# Substitutions in a nanobody against a YceI family protein

The target is a YceI family protein from Amycolatopsis.

Target sequence: MIEIPPPGEYRLDPARCRIGVSGTHLFGVSTVDGTFPVAGGRIVVADPVTASVVTAEVDATGLTTGERLRDTELQSRRFLHGREHPLITFTDGHPVPDGPRWLLDGVVTVRGTAGRVRCAIDAVTLSADGFTARAATVVDRFAFGLTYGKRLGGREFTLTLDVTAVRR

Starting nanobody, numbered sequentially rather than by an antibody scheme: QVQLVESGGGLVQAGGSLRLSCGASGTNVRIGGAGWYRQASGKQRELVASIDSDGNTGYADSVKGRFTISRDNAKNTVYLQMNSLKPEDTAVYYCKANVYSRGFLLPYWGQGTQVTVSS

The predicted pose of the binder on its target:
Amino acid sequence: MIEIPPPGEYRLDPARCRIGVSGTHLFGVSTVDGTFPVAGGRIVVADPVTASVVTAEVDATGLTTGERLRDTELQSRRFLHGREHPLITFTDGHPVPDGPRWLLDGVVTVRGTAGRVRCAIDAVTLSADGFTARAATVVDRFAFGLTYGKRLGGREFTLTLDVTAVRR
Amino acid sequence: QVQLVESGGGLVQAGGSLRLSCGASGTNVRIGGAGWYRQASGKQRELVASIDSDGNTGYADSVKGRFTISRDNAKNTVYLQMNSLKPEDTAVYYCKANVYSRGFLLPYWGQGTQVTVSS
């Protein structure tokens, strides 16, 4: 169910946002679930809603899968290289109608490489102080030059976005 | 509009076999990575078999040696061959696949197909 928020400016609340990452072959295991912390973000809801703008920042250094050695390797130069590239950014975000559903198109920059991305918006629920949203997409890590370890894990991983936006 | 459609479920005796199919519909679509999940009554959905776009496969320990996942890219179809079925395999089986459409990759779920294994 997608409710349209009133026009206005909203900020992501990092403490109530979660970006899940899941892969069936990510890093050579059957299933690996991890999370990225959200560092911040801004949603300007417009009228018409298709003129809305979304930006977000994700803390690449905070990725955790619950296994310390794997998390250290994920921060290495061959993967996220979080020391040099601590933020994953989403820019030029805008909603796109797609028949009965809504999409969110934009540009993600990972490890200094920009790529176009499309997310399916699964839910938007209004609240007293803003709204919550759920969205999903799949990322082909090779599009960002993250090609190391292909034999050990999958190329595609699913992102699940659970965000809370608070009206300013 | 992309849809995943499962088929091939049904009732089978223990020790028997079934072949599940999951087809992606739509114009100019291509399946990326895919997997079969199952959900028994009262339990959480679990991944039982996976296949990536290069054909690499993975299996849950409970089905290794009995189930085989495969793909036919020309038909945009993913298969699960289930042999030596046990009553414990009784569940709704779901296809999940990442589908390329119009230059973007998105995840899709099928509606599920029931597999019932009688003793």
């Amino acid at each position: 169910m997608i409710e349209i928020p009133p026009p206005g400016e909203y900020r992501l609340d990092p403490a109530r946002c979660r970006i899940g990452v899941s892969g069936t072959h990510l890093f050579g295991v059957s299933t690996v679930d991890g999370t990225f912390p959200v560092a911040g973000g801004r949603i300007v809801v417009a009228d018409p809603v298709t003129a809305s703008v979304v930006t977000a920042e994700v803390d690449a250094t905070g990725l955790t899968t619950g296994e310390r050695l794997r998390d250290t390797e994920l921060q290495s130069r061959r993967f996220l290289h979080g020391r040099e590239h601590p933020l994953i950014t989403f820019t030029d975000g805008h909603p796109v109608p797609d028949g009965p559903r809504w999409l969110l198109d934009g540009v993600v920059t990972v490890r200094g490489t920009a790529g176009r991305v499309r997310c399916a918006i699964d839910a938007v629920t209004l609240s007293a102080d803003g709204f919550t949203a759920r969205a999903a997409t799949v990322v082909d890590r090779f599009a960002f030059g993250l090609t190391y370890g292909k034999r050990l894990g999958g190329r595609e991983f699913t992102l699940t976005l659970d965000v809370t936006a608070v009206r300013r | 509009q992309v849809q995943l459609v499962e088929s091939g479920g049904g009732l089978v005796q223990a020790g028997g076999s079934l072949r599940l199919s999951c087809g992606a519909s739509g114009t100019n679509v291509r399946i990326g990575g895919a997997g079969w999940y199952r959900q028994a009554s009262g339990k959480q959905r679990e991944l039982v078999a996976s296949i990536d776009s290069d054909g690499n496969t993975g299996y849950a320990d409970s089905v290794k040696g009995r189930f085989t996942i495969s793909r036919d890219n020309a038909k945009n179809t993913v298969y699960l061959q289930m042999n030596s079925l046990k009553p414990e395999d009784t569940a709704v089986y779901y296809c999940k696949a990442n589908v390329y459409s119009r230059g973007f990759l998105l995840p899709y779920w099928g509606q599920g197909t029931q597999v019932t294994v009688s003793s």

All structures and binding outcomes described here are computed, not measured.

## Trial 1: V99I and L105I

Both substitutions lie in the binder's CDR3, where V99 makes no lasting target contact and L105 rests against target V138 and E156.

The pair brings a predicted gain and becomes the running best. I99 stays out of contact, while I105 packs against target V138 and forms a backbone-to-backbone hydrogen bond with it. Binder S53 and Y100 add contacts with target E156. Isoleucine's β-branched side chain may suit an extended backbone beside the target strand, though its contribution is not isolated.

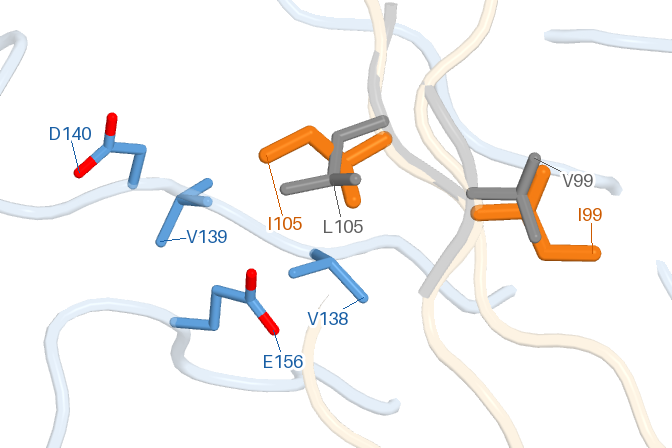
L105I and V99I with target V138 and E156, showing old side chains in gray, new ones in orange and target residues in blue. These views use one predicted model apiece and draw its polar contacts as dashes; the description keeps to bonds found in a majority of the models.

## Trial 2: S50T and P107H

S50 in CDR2 grazes target T24, G28 and V29. P107 in CDR3 lies against target T137 and V138.

The calculation disfavors this pair. The binder shifts, T50 meets target F27, and H107 only brushes target A136, V138 and T158. Framework L47 also leaves target V29, so the lost packing probably outweighs the new contact.

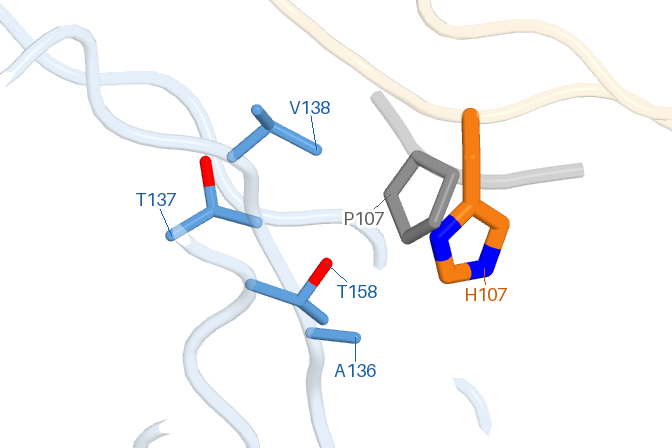
P107H with target A136, T137, V138 and T158.

## Trial 3: N98T and Y108L

In CDR3, N98 touches target V138 and hydrogen-bonds to target E156, while Y108 hydrogen-bonds to target R101.

The result is a large predicted loss. In an altered pose, T98 makes only glancing contacts, and L108 touches target R101 without a hydrogen bond. Binder G33 and S53 also lose their bonds to target E156, suggesting that the polar network around this glutamate matters.

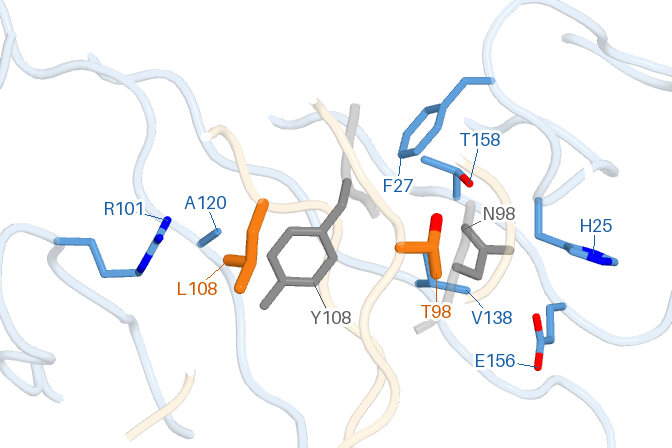
N98T and Y108L with target R101, V138 and E156.

## Trial 4: N56T and L106R

N56 in CDR2 lightly touches target L26, and L106 in CDR3 sits against target R118 and C119.

These substitutions are predicted to weaken binding greatly. T56 packs against target L26, but R106 lies near the likewise positive target R101. The binder moves, its F104 leaves target R116 and V117, and its I105 loses the backbone bond to target V138. Charge repulsion is a plausible cause.

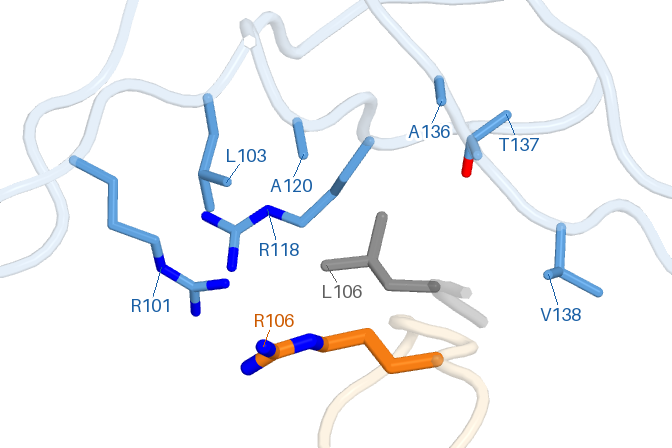
L106R with target R101, R118 and V138.

## Trial 5: G33N and D52Y

G33 in CDR1 hydrogen-bonds through its backbone to target E156. D52 in CDR2 just reaches target L26.

Predicted binding is essentially unchanged, so the running best stands. N33 keeps the backbone bond and adds hydrogen bonds to target T24 and E156. Y52 bonds to the backbone of target T24 and packs against target T24, L26 and G153. Binder S53 loses its bond to target E156, which may offset some of these additions.

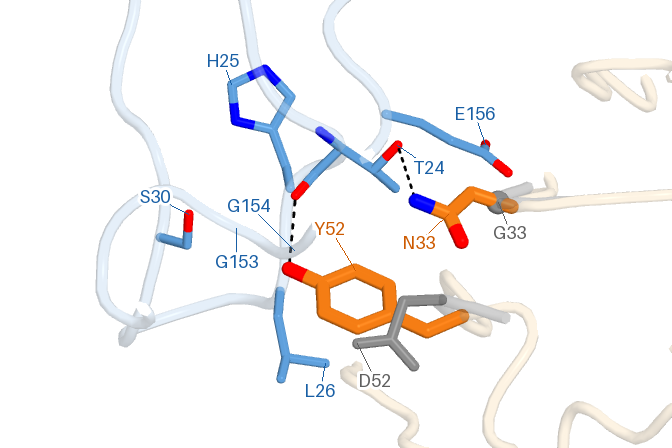
D52Y and G33N with target T24, L26, G153 and E156.

## Trial 6: F104Y and I105L

In CDR3, F104 lies across target R116, V117 and R118, while I105 packs and pairs its backbone with target V138.

This combination is computed to be strongly unfavorable. Y104 loses target R116. L105 keeps the backbone bond and touches target E156, while binder S53 and Y100 each lose a contact with that glutamate. The added hydroxyl may fit poorly, or leucine may crowd the residues around target E156.

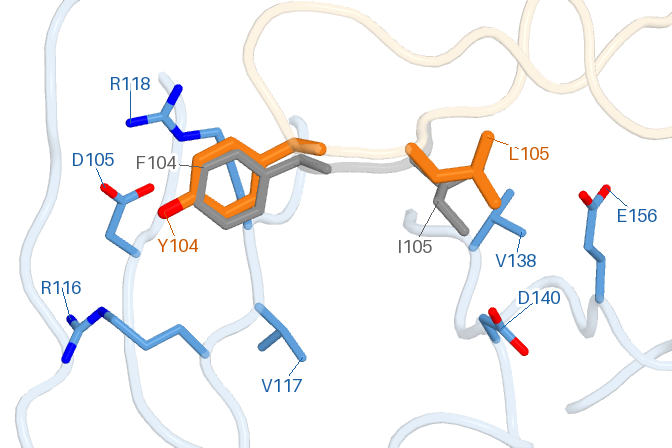
I105L and F104Y with target R116, R118, V138 and E156.

## Trial 7: I99V and P107Q

Binder I99, which has no stable target contact, reverts to valine. Binder P107 rests on target T137 and V138.

The calculation favors the pair, making it the running best. V99 remains out of contact, whereas Q107 keeps the packing against target V138 and hydrogen-bonds to target T158. The pose adjusts, with framework L47 leaving target V29 and joining binder A60 against target F27. Glutamine plausibly helps by reaching a polar partner that proline cannot bond to.

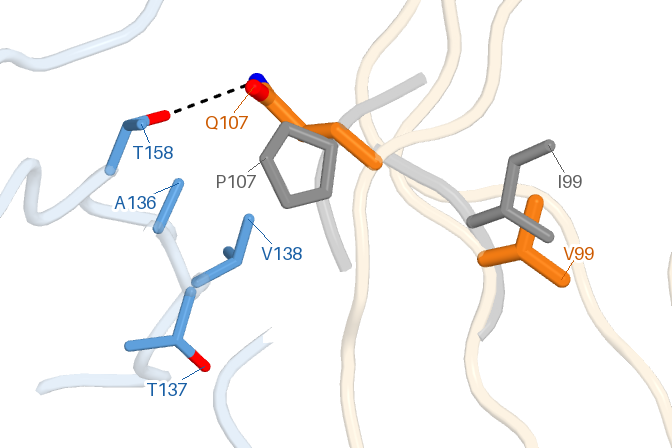
P107Q and I99V with target T137, V138 and T158.

## Trial 8: D52F and Q107V

Binder D52 now rests against target T24, and binder Q107 spans target V138 and T158.

A large predicted loss follows. The binder is displaced, and neither F52 nor V107 holds a target contact. Valine cannot replace glutamine's side-chain hydrogen bond, a likely cost, although the bulky phenylalanine may also contribute.

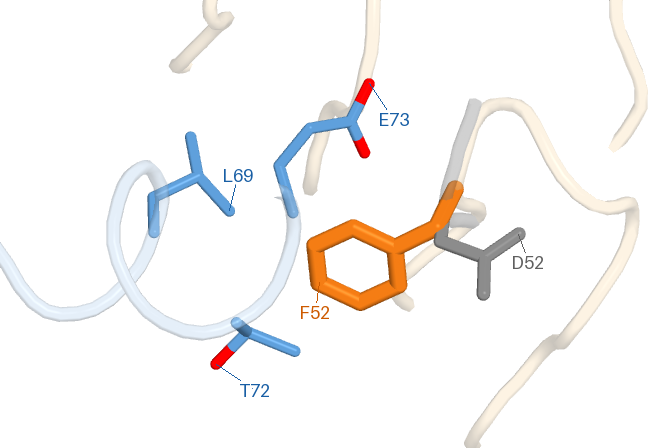
D52F, with the old binder superimposed on the new pose, alongside target L69, T72 and E73.

## Trial 9: L106K and Y108L

Binder L106 packs against target R118 and C119. Binder Y108 both touches and hydrogen-bonds to target R101.

The pair is heavily disfavored by the calculation. No reliable binding arrangement emerges, so there are no new contacts to interpret. By analogy with L106R, lysine may be repelled by the target's arginines, but Y108L also appeared in an earlier loss.

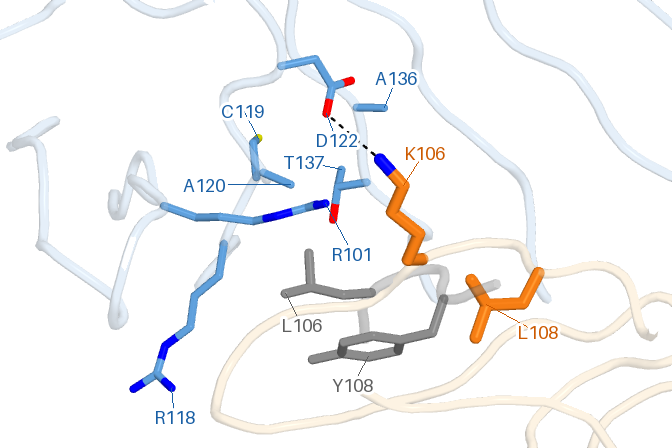
L106K and Y108L with target R101, R118 and C119.

## Trial 10: D52S and Y100R

D52 in CDR2 contacts target T24, while Y100 in CDR3 lies against target E156 and hydrogen-bonds to it.

Together the substitutions are predicted to weaken binding. S52 falls out of contact, and R100 trades target E156 for a salt bridge with target D140. The new charge pair apparently does not repay the contacts given up.

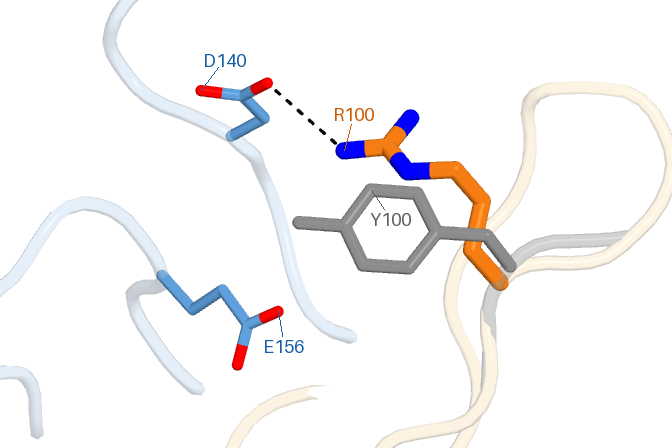
Y100R with target D140 and E156.

## Trial 11: G33D and R102N

G33 in CDR1 offers only its backbone bond to target E156. R102 in CDR3 skims target R116.

This pair is computed to be favorable and becomes the running best. D33 retains the backbone bond, hydrogen-bonds to target T24 and packs against target T24 and E156, despite sharing the glutamate's negative charge. N102 has no persistent contact. Binder Q107 loses its packing against target V138, and binder Y108 its bond to target R101. The gain could reflect D33's contacts, the removal of a positive charge near target R116, or both.

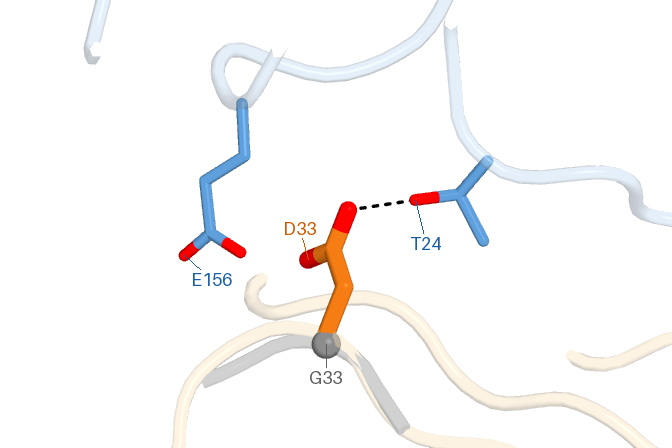
G33D with target T24 and E156.

## Trial 12: Y59W and N98V

Y59 in CDR2 has marginal contact with target F27. Binder N98 packs against target V138 and hydrogen-bonds to target E156.

The predicted loss is large. W59 remains peripheral, and V98 touches both target residues but forms no hydrogen bond. Binder D33, L47 and S50 lose contacts with target T24 or H25. As with N98T, the missing amide is a likely cause.

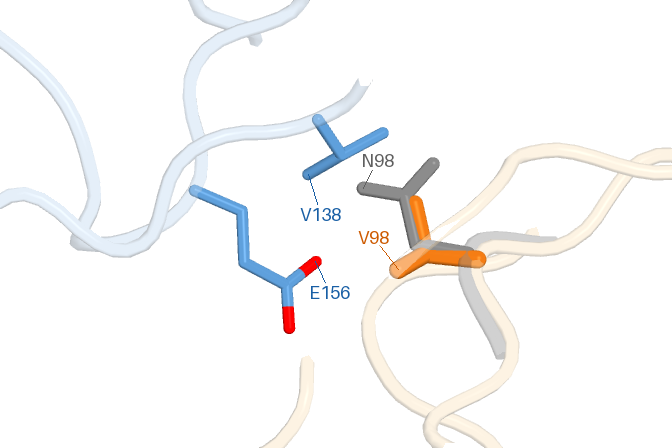
N98V with target V138 and E156.

## Trial 13: G32A and N56Y

G32 in CDR1 grazes target E156, and N56 in CDR2 brushes target L26.

The calculation strongly disfavors these substitutions. Both larger residues pack against those same partners, but binder D33 loses its backbone bond and packing with target E156, and binder L47 leaves target H25. Glycine at 32 may allow a loop shape that positions its neighbor.

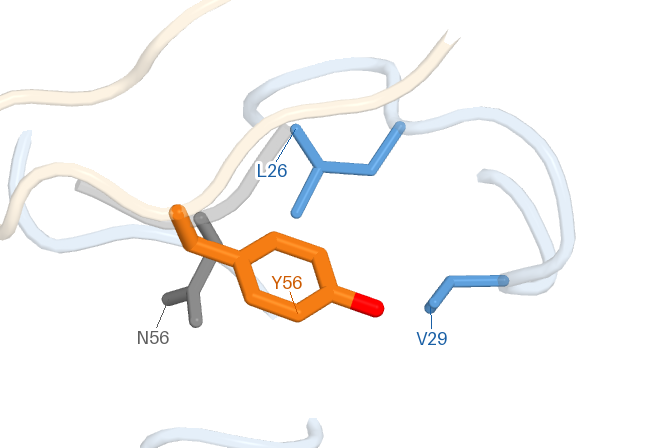
N56Y with target L26 and V29.

## Trial 14: D33G and I105L

Both substitutions restore starting residues. Binder D33 engages target T24 and E156, while binder I105 makes backbone bonds to target T137 and V138 and packs against target V138 and D140.

Binding is predicted to weaken sharply. G33 keeps only its backbone bond. L105 touches target V138, V139 and D140 but loses both hydrogen bonds, and binder Q107 loses its bond to target T158. A new bond from binder Y100 to target D140 seems insufficient to compensate.

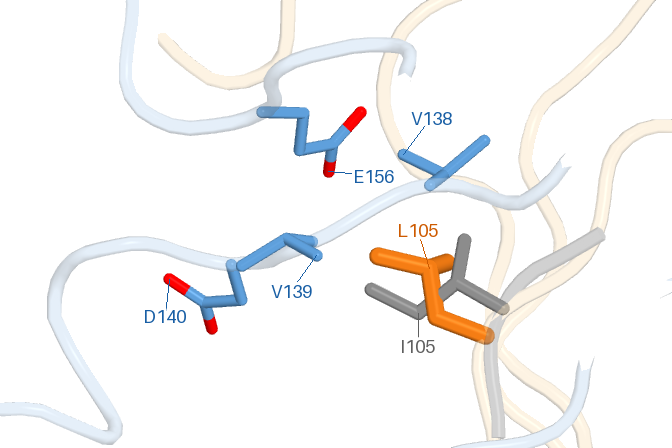
I105L with target V138, V139 and D140.

## Trial 15: G32A and L106S

Binder G32 is in slight contact with target E156, and binder L106 nestles against target R118, C119 and T137.

The pair is computed to be highly unfavorable. A32 stays marginal, while S106 only skims target R118 and V138, probably being too small and polar to replace leucine. Binder D33 again loses contacts with target E156, as in the other G32A variant, so either substitution could be costly.

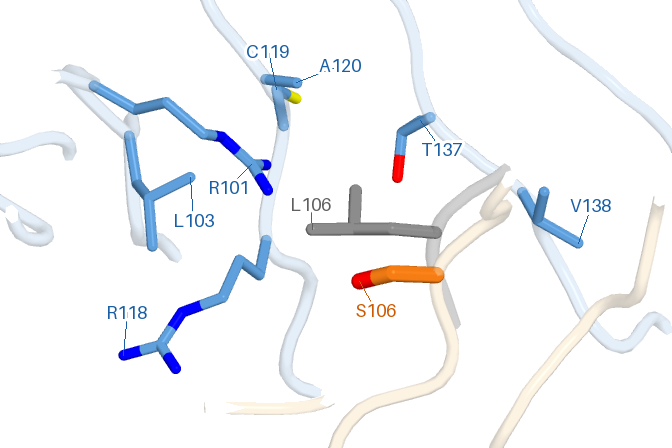
L106S with target R118, C119, T137 and V138.

## Trial 16: D33P and S101R

Binder D33 hydrogen-bonds to target T24 and, through its backbone, to target E156. S101 in CDR3 has no lasting target contact.

The calculation returns a large predicted loss. P33 meets target F27 instead, and the new arginine finds no partner. Some packing appears elsewhere, but binder L47 and S50 lose target H25, and binder N98 loses target V138. Proline lacks a backbone NH to donate to the glutamate, which probably contributes.

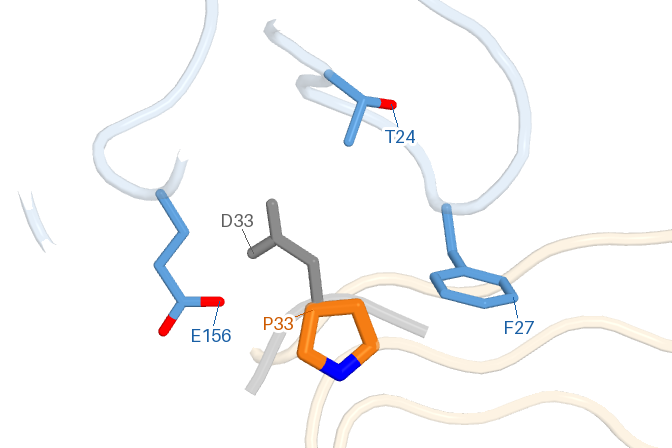
D33P with target T24, F27 and E156.

## The resulting design

The overall best comes from trial 11 and carries G33D, R102N, L105I and P107Q. It shows a large predicted gain over the start, and its interface is modelled with confidence.

Final sequence: QVQLVESGGGLVQAGGSLRLSCGASGTNVRIGDAGWYRQASGKQRELVASIDSDGNTGYADSVKGRFTISRDNAKNTVYLQMNSLKPEDTAVYYCKANVYSNGFILQYWGQGTQVTVSS

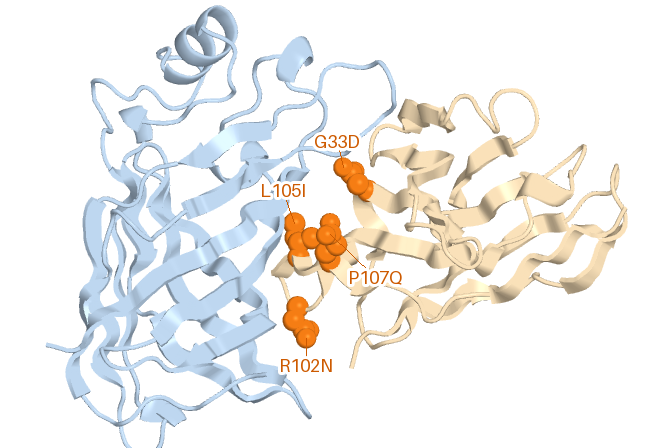
The whole final complex, with the target in pale blue, the binder in pale orange and side chains that differ from the start as orange spheres.

## What this target wants from a binder

Because substitutions came in pairs, preferences at single positions are inferences. The predictions favor a CDR3 that lies along the target's strands, with phenylalanine at 104 across target R116 to R118, isoleucine at 105 pairing its backbone with target V138, and hydrophobic leucine at 106 against target R118, C119 and T137.

Around that core, they favor hydrogen-bonding side chains: binder N98 and Y100 for target E156, and binder Q107 for target T158. In CDR1, they favor glycine at 32 followed by a residue whose backbone can bond to target E156, with aspartate also reaching target T24. Binder L47, S50 and A60 hold the target loop at H25 and F27.

The predictions disfavor designs with a positive or small polar residue at binder position 106, threonine or valine at 98, arginine at 100, histidine or valine at 107, proline at 33, or a return to leucine at 105. Extra packing around target L26 brings no predicted gain in the combinations tried.